# Substitutions in a minibinder against a UspA family protein

The target is a nucleotide-binding universal stress UspA family protein from Burkholderiales.

Target sequence: MSAAECLVMKNAPRKPYRRVLIAVDGSGNSDCQIRQAHELAPDAELIVVHAMDHYQGNRAGFSNAFDDELRELRIRQHERALDMMTRLLENCGVPLRKAVKVAEFGHAPELILDKERQFAADLVVIGQASKSWFRRLFFGGTTSRILARTQCDVLIVPAKEHGLTGTM

Starting binder sequence: MRELRVEELDPEDPRFKRALAHYRRTGQPIVFWVEYKGKWVELLLERDPKTGKPVIRVLREED

A model of the two together, with the target as the first chain:
């Protein structure tokens, strides 16, 4: 079965999308999300959003808010996320002028819903979780929550499988 | 070295209003475009770690 995009329409059709929110995780699927958004809405402003984990595999201190070392790590995480989003746009041939870039610490579904409202997006682009059954268990309910709670159309771009699946 | 103060931007520009709202809500950086003095400019709005105040940096300019 081919991995096809799925557009869930919640609104009456007939006008071009003006503000497209694209939730990227930096994986190999992020390019496809940006390309599909740009093809579907070539004149739209793109709002590229990335949800960052608080602890990039570093440490789990619970009194972490104003530690100088932790603050520096968070600054570098923001810089890396913004750089990643710039590189994705450039690699996809999308003019940078079309894009707002936002990196924020938080849980991706709630961030996506918050930014939809904040930026008045009329299309949200999300990726589907990888084929790992563990990740499908996590994100299966997440996609459903986003679809149930968004007010705008949603484009779901399936995860592209490549050499990472191995021969198992 | 290219910085702008918040008051140099048009407070009615919808792109700037959304960026400022993001910054005020989250304290986290945002990159956005506005038209400024006849050019399109890409700006970074972020918290200056030395002063704690917002700073706007010019990343790119286009015609």
């Amino acid at each position: 079965m081919s991995a096809a995009e799925c557009l869930v329409m919640k609104n009456a059709p007939r006008k071009p999308y003006r503000r497209v929110l694209i939730a990227v995780d930096g994986s190999g699927n992020s390019d496809c999300q940006i390309r599909q958004a740009h093809e579907l809405a070539p004149d739209a402003e793109l709002i590229v959003v990335h949800a960052m984990d608080h602890y990039q595999g570093n440490r789990a201190g619970f009194s972490n808010a104003f530690d100088d070392e932790l603050r520096e790590l968070r600054i570098r995480q923001h810089e890396r996320a913004l750089d990643m989003m710039t590189r994705l746009l450039e690699n996809c041939g999308v003019p940078l002028r079309k894009a707002v870039k936002v990196a924020e610490f938080g849980h991706a579904p709630e961030l996506i819903l918050d930014k939809e409202r904040q930026f008045a997006a009329d299309l949200v682009v999300i990726g589907q979780a990888s084929k790992s059954w563990f990740r499908r268990l996590f994100f299966g309910g997440t996609t459903s929550r986003i679809l149930a709670r968004t007010q705008c159309d949603v484009l779901i771009v399936p995860a592209k499988e490549h050499g990472l699946t191995g021969t198992m | 070295m290219r910085e702008l103060r918040v008051e140099e931007l048009d407070p009615e520009d919808p792109r700037f209003k959304r960026a400022l709202a993001h910054y005020r809500r989250t304290g986290q950086p945002i990159v956005f475009w506005v038209e400024y003095k006849g050019k399109w400019v890409e700006l970074l709005l972020e918290r200056d770690p030395k002063t704690g105040k917002p700073v706007i940096r010019v990343l790119r300019e286009e015609d």

Nothing here has been measured in a laboratory: the structures and the effects on binding are all a model's predictions.

## V31A

Binder V31, in the second strand, lies against target L82 and K101 and shares a backbone hydrogen bond with K101. What happens when it is trimmed to alanine?

The substitution is predicted to improve binding, and this variant becomes the parent, the design on which further changes are made. A31 keeps both the backbone bond and the packing with K101 but no longer reaches L82, while binder H22 gains a hydrogen bond to target Q118. A smaller side chain may let the two backbones sit together more comfortably.

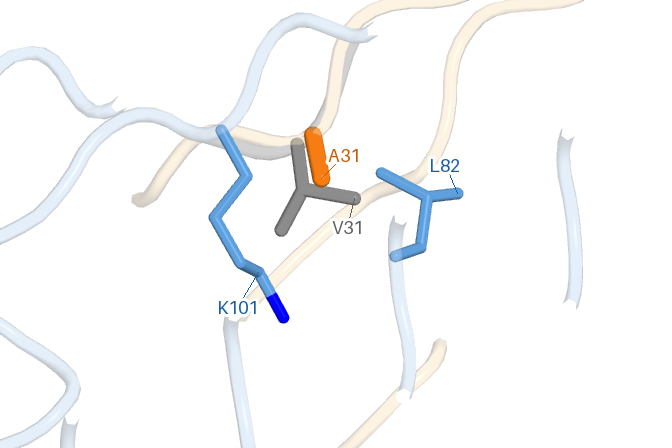
V31A, with the old side chain in gray, the new one in orange, and target L82 and K101 in blue. In every panel, a dashed line is a polar contact in that particular model; the discussion ignores those that don't recur across predictions.

## I30V

Next door, binder I30 touches a nonpolar patch formed by target V100, V102 and F119. How does valine, one carbon smaller, compare?

I30V is also predicted to improve binding and is carried forward. V30 contacts only V102, but binder H22 gains a hydrogen bond to target E104 and settles against K115 and F119. H22 gives up its bond to Q118, binder T26 leaves E104, and binder Q28 loses its bond to the backbone of target F105. The benefit probably comes from making room for H22 to seat more closely.

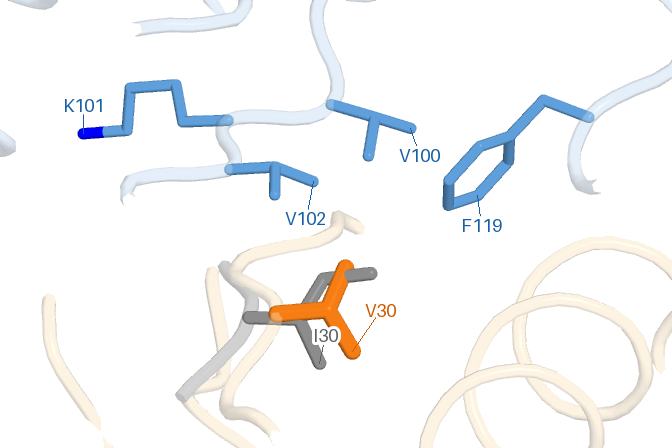
I30V beside target V100, K101, V102 and F119.

## H22Y

Binder H22, in the first helix, now hydrogen-bonds to target E104 and K115 and rests against K115, Q118 and F119. What does tyrosine do in its place?

It is predicted to impair binding severely, so the parent stays. The model cannot place this variant reliably, leaving no new contacts to read. Histidine's compact ring can both donate and accept hydrogen bonds, which suits a site between a glutamate and a lysine. Tyrosine is likely too long to fit there.

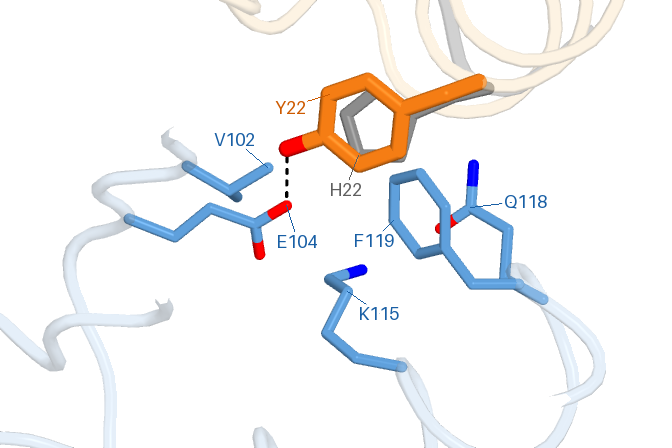
H22Y among target V102, E104, K115, Q118 and F119.

## Q28K

Binder Q28 sits in a loop and leans on the acidic target residue E104. What follows from putting a positively charged lysine here?

Predicted binding is essentially unchanged, and the parent keeps Q28. K28 still touches E104 but forms no salt bridge. Binder R18 gains contact with target F119, while binder H22 loses its bond to E104 and its packing against K115, and binder R25 loses a salt bridge to target D114. Merely placing opposite charges near each other seems to earn nothing here.

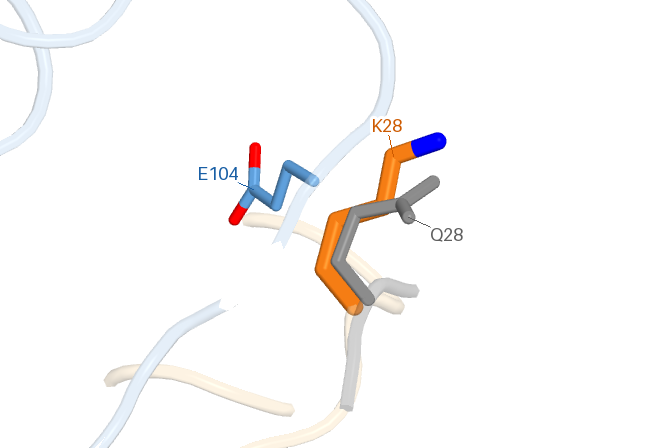
Q28K next to target E104.

## W40Y

In the third strand, binder W40 lies against target R97. How does the design fare with tyrosine, another aromatic residue?

The model predicts greatly impaired binding, and W40 is retained. No dependable arrangement of the complex emerges. Tryptophan offers arginine a broad, electron-rich face, and tyrosine's single ring may cover too little of it.

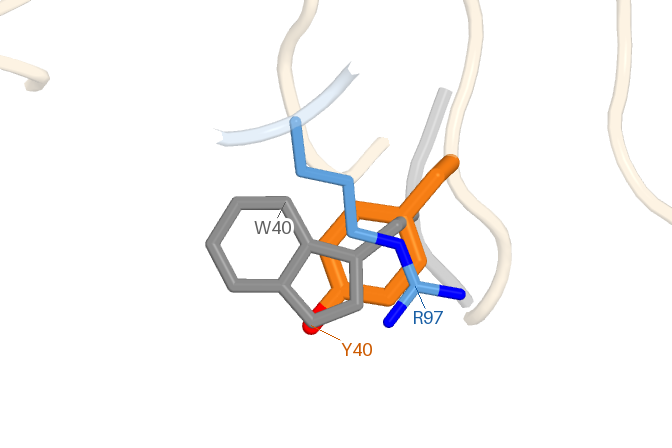
W40Y next to target R97.

## A31L

Binder A31 touches target K101 and pairs with it backbone to backbone. What is the effect of extending the side chain to leucine?

A31L is predicted to impair binding sharply and is dropped. The variant's position on the target is too uncertain to assign contacts. Alanine outperforms valine and, by a wide margin, leucine, which suggests that bulk here obstructs the pairing of binder and target strands.

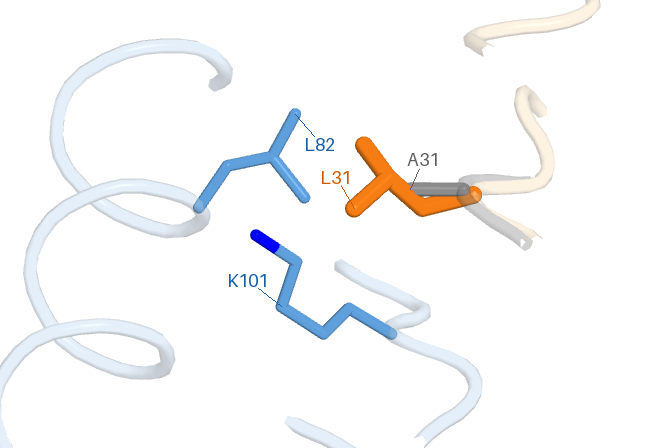
A31L laid onto the parent's pose, with target L82 and K101.

## L44N

Binder L44, in the third strand, meets H78 and L82 on a target helix. What happens when polar asparagine replaces it?

The prediction stays about level, and the parent is kept. N44 only grazes H78 and loses L82. Leucine's packing against this helix apparently contributes little, in keeping with the harmless loss of L82 contact in V31A.

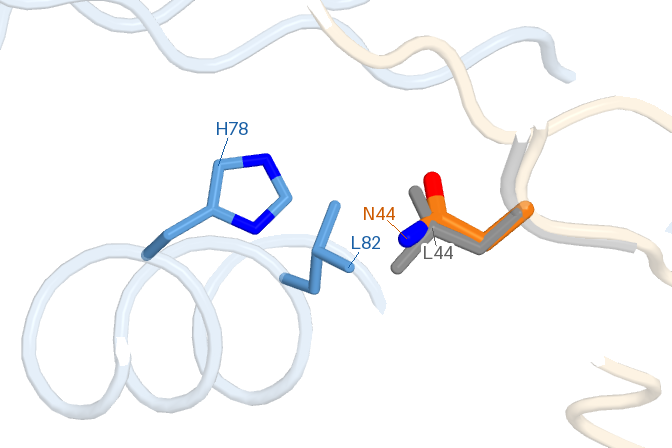
L44N near target H78 and L82.

## R25H

Binder R25, in the first helix, forms a salt bridge with target D114 and both touches and hydrogen-bonds to Q118, but it also lies near the positive charge of K115. How does histidine compare?

It makes little difference to predicted binding, so R25 stays. H25 retains only the packing against Q118. The lost salt bridge and hydrogen bond may be offset by relief from repulsion by K115, or they may be worth little to begin with.

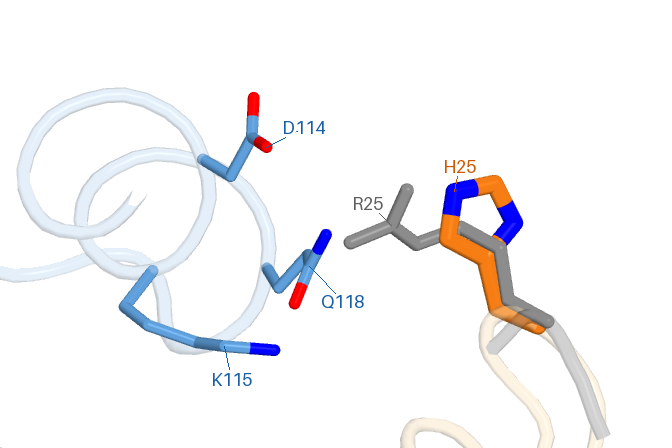
R25H with target D114, K115 and Q118.

## W40F

The partner of binder W40 is still target R97. What does phenylalanine, a ring without tyrosine's hydroxyl, do here?

Phenylalanine too is predicted to impair binding greatly, and the parent is unchanged. Again the model finds no trustworthy placement. Because both single rings fare badly, the hydroxyl is unlikely to be the cause. The full indole probably matters, either for covering R97 or for supporting the binder's own fold.

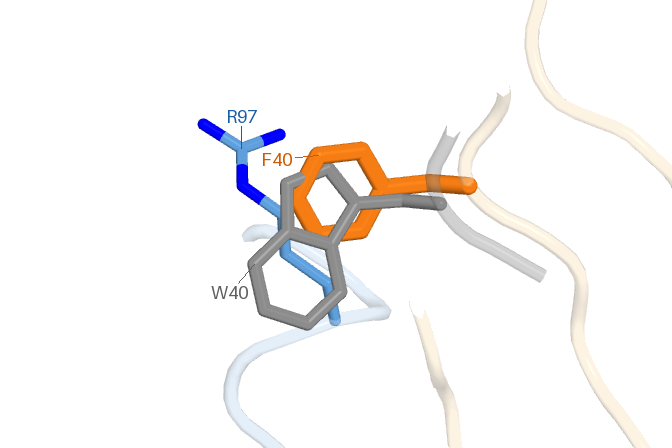
W40F next to target R97.

## E3Y/V6L

Binder E3, in the first strand, and V6, in a loop, make no lasting contact with the target. What happens when they become tyrosine and leucine together?

The pair is predicted to improve binding, and this variant becomes the parent. Neither Y3 nor L6 holds a steady contact with the target, so the contacts do not explain the gain. An effect on the binder's fold is possible, and neither substitution can be credited alone.

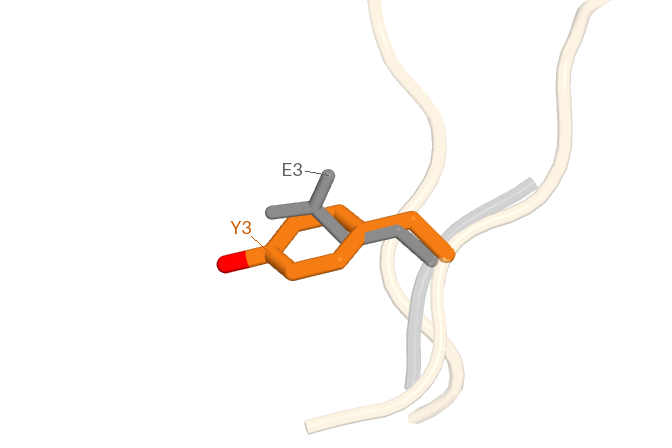
E3Y, with no target residue close enough to be drawn.

## Q28K in the E3Y/V6L background

In the new parent, binder Q28 still rests against target E104. How does lysine perform in this setting?

Once more, predicted binding hardly moves, and the substitution is not adopted. K28 touches E104 as glutamine does, without a salt bridge. This loop contact appears indifferent to an added positive charge.

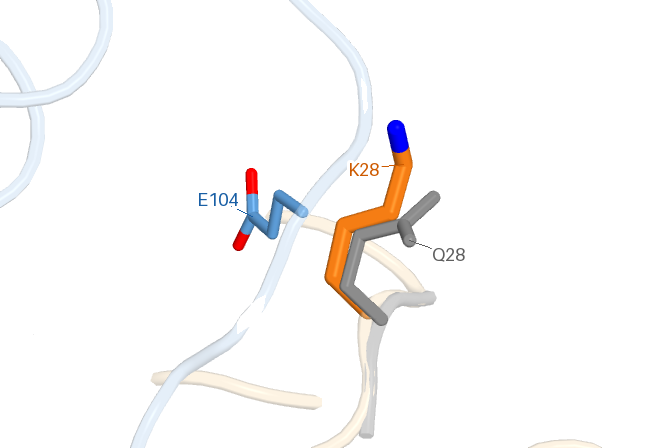
Q28K beside target E104.

## H22Y in the E3Y/V6L background

Binder H22 retains its hydrogen bonds to target E104 and K115 and its packing with K115, Q118 and F119. What does tyrosine do in this parent?

Binding is again predicted to be severely impaired, and histidine stays. The complex cannot be modelled with confidence. The changes near the binder's N-terminus presumably do nothing to make this site accept a larger ring.

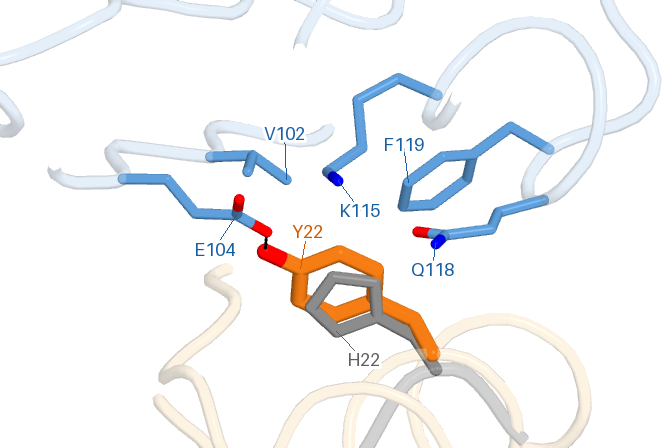
H22Y with target V102, E104, K115, Q118 and F119.

## R25Y/Q28N

Binder R25 engages target D114 and Q118 while sitting close to K115, and binder Q28 touches target E104. What results from tyrosine at 25 combined with asparagine at 28?

The variant is predicted to bind about as well as the parent, which is retained. Y25 lies against Q118 without arginine's salt bridge, hydrogen bond or unfavorable charge pairing. N28 keeps contact with E104 and adds a hydrogen bond to it. The effects could cancel, although the earlier single substitutions suggest that both positions are simply tolerant.

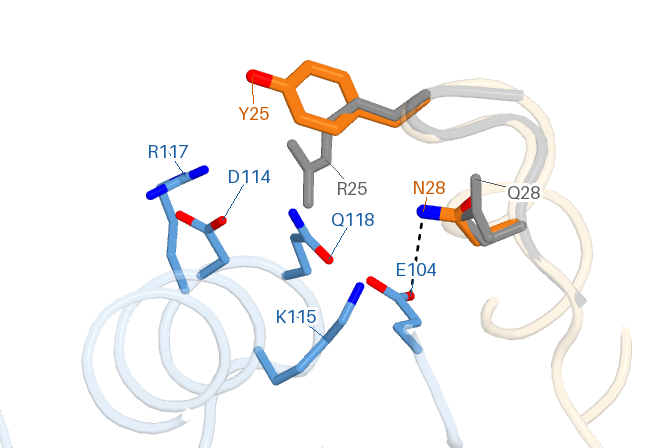
R25Y/Q28N with target E104, D114, K115, R117 and Q118.

## E8D

Binder E8 lies in a loop and has no persistent partner on the target. What comes of shortening it to aspartate?

No appreciable change in binding is predicted, and E8 remains. D8 likewise makes no steady contact. Keeping the same charge at a position outside the interface probably disturbs very little.

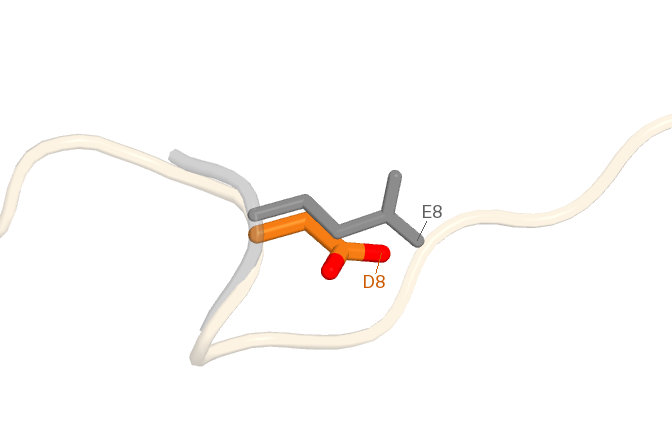
E8D, with no target residue near enough to show.

## H22Y/Q28K

Binder H22 sits among target E104, K115, Q118 and F119, and binder Q28 also touches E104. How do tyrosine and lysine behave when introduced together?

The combination is predicted to impair binding heavily and is set aside. It yields no reliable structure of the complex. In this same parent Q28K alone is neutral and H22Y alone is very damaging, so tyrosine is the likely cause, and lysine does not rescue it.

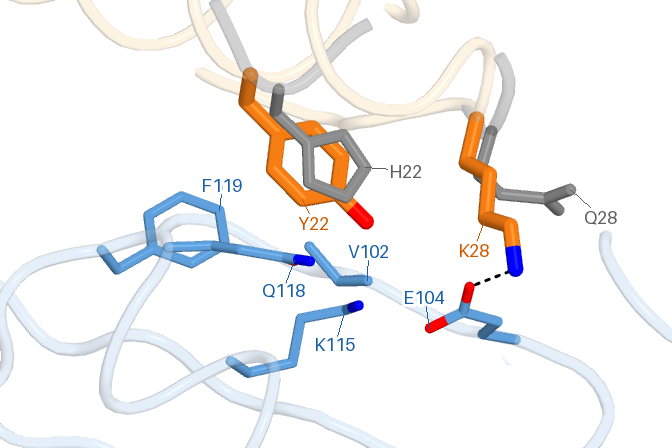
H22Y/Q28K among target V102, E104, K115, Q118 and F119.

## R47E

Binder R47, in the third strand, has no sustained contact with the target. What happens when glutamate reverses its charge?

R47E is predicted to impair binding greatly, so the parent stands. E47 has no steady target contact either, yet the interface shifts. Binder H22 loses its hydrogen bond to target E104 and its packing against K115, binder V30 leaves target V102, and binder R18 gains contact with target F119. The reversal may disturb interactions within the binder that position its helix and strands, though the contacts do not show how.

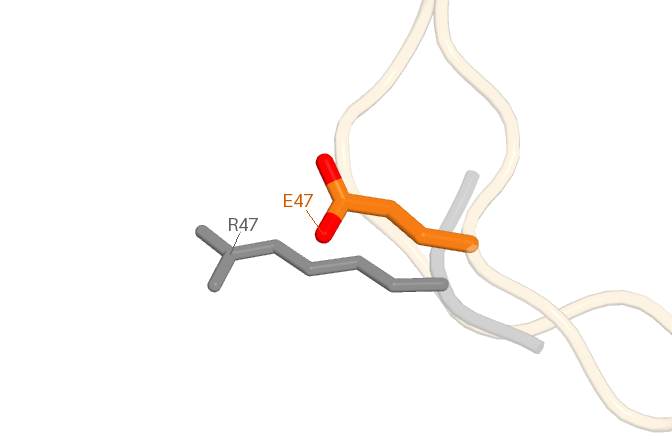
R47E, with no target residue within drawing distance.

## E3Y/V6L/I30V/V31A

The best design overall carries these four substitutions. It is predicted to bind far better than the starting design, and its interface is modelled with confidence.

Final binder sequence: MRYLRLEELDPEDPRFKRALAHYRRTGQPVAFWVEYKGKWVELLLERDPKTGKPVIRVLREED

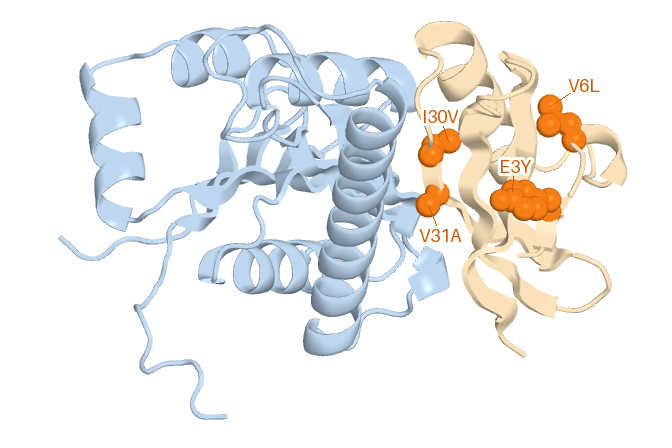
The final complex, with the target in pale blue, the binder in pale orange, and the side chains that differ from the start as orange spheres.

## What this target wants from a binder

The predictions favor a binder strand that pairs with the target backbone at K101 and carries small nonpolar side chains: alanine at 31, and valine at 30 against target V102. They also favor histidine at binder position 22, where it links target E104 and K115 and lies against Q118 and F119, and tryptophan at 40 against target R97. Binder W33 meets target L96 and R97, and binder R18, E42 and R57 form salt bridges with target E45, K101 and E79, respectively, but no variant tests their importance.

Binder positions 8, 25, 28 and 44 accept the replacements tried, without predicted gain. Away from the interface, the predictions favor Y3 and L6 as a pair, and arginine over glutamate at 47. At the interface, they argue against extra bulk at 30 or 31, tyrosine at 22, and a single aromatic ring at 40.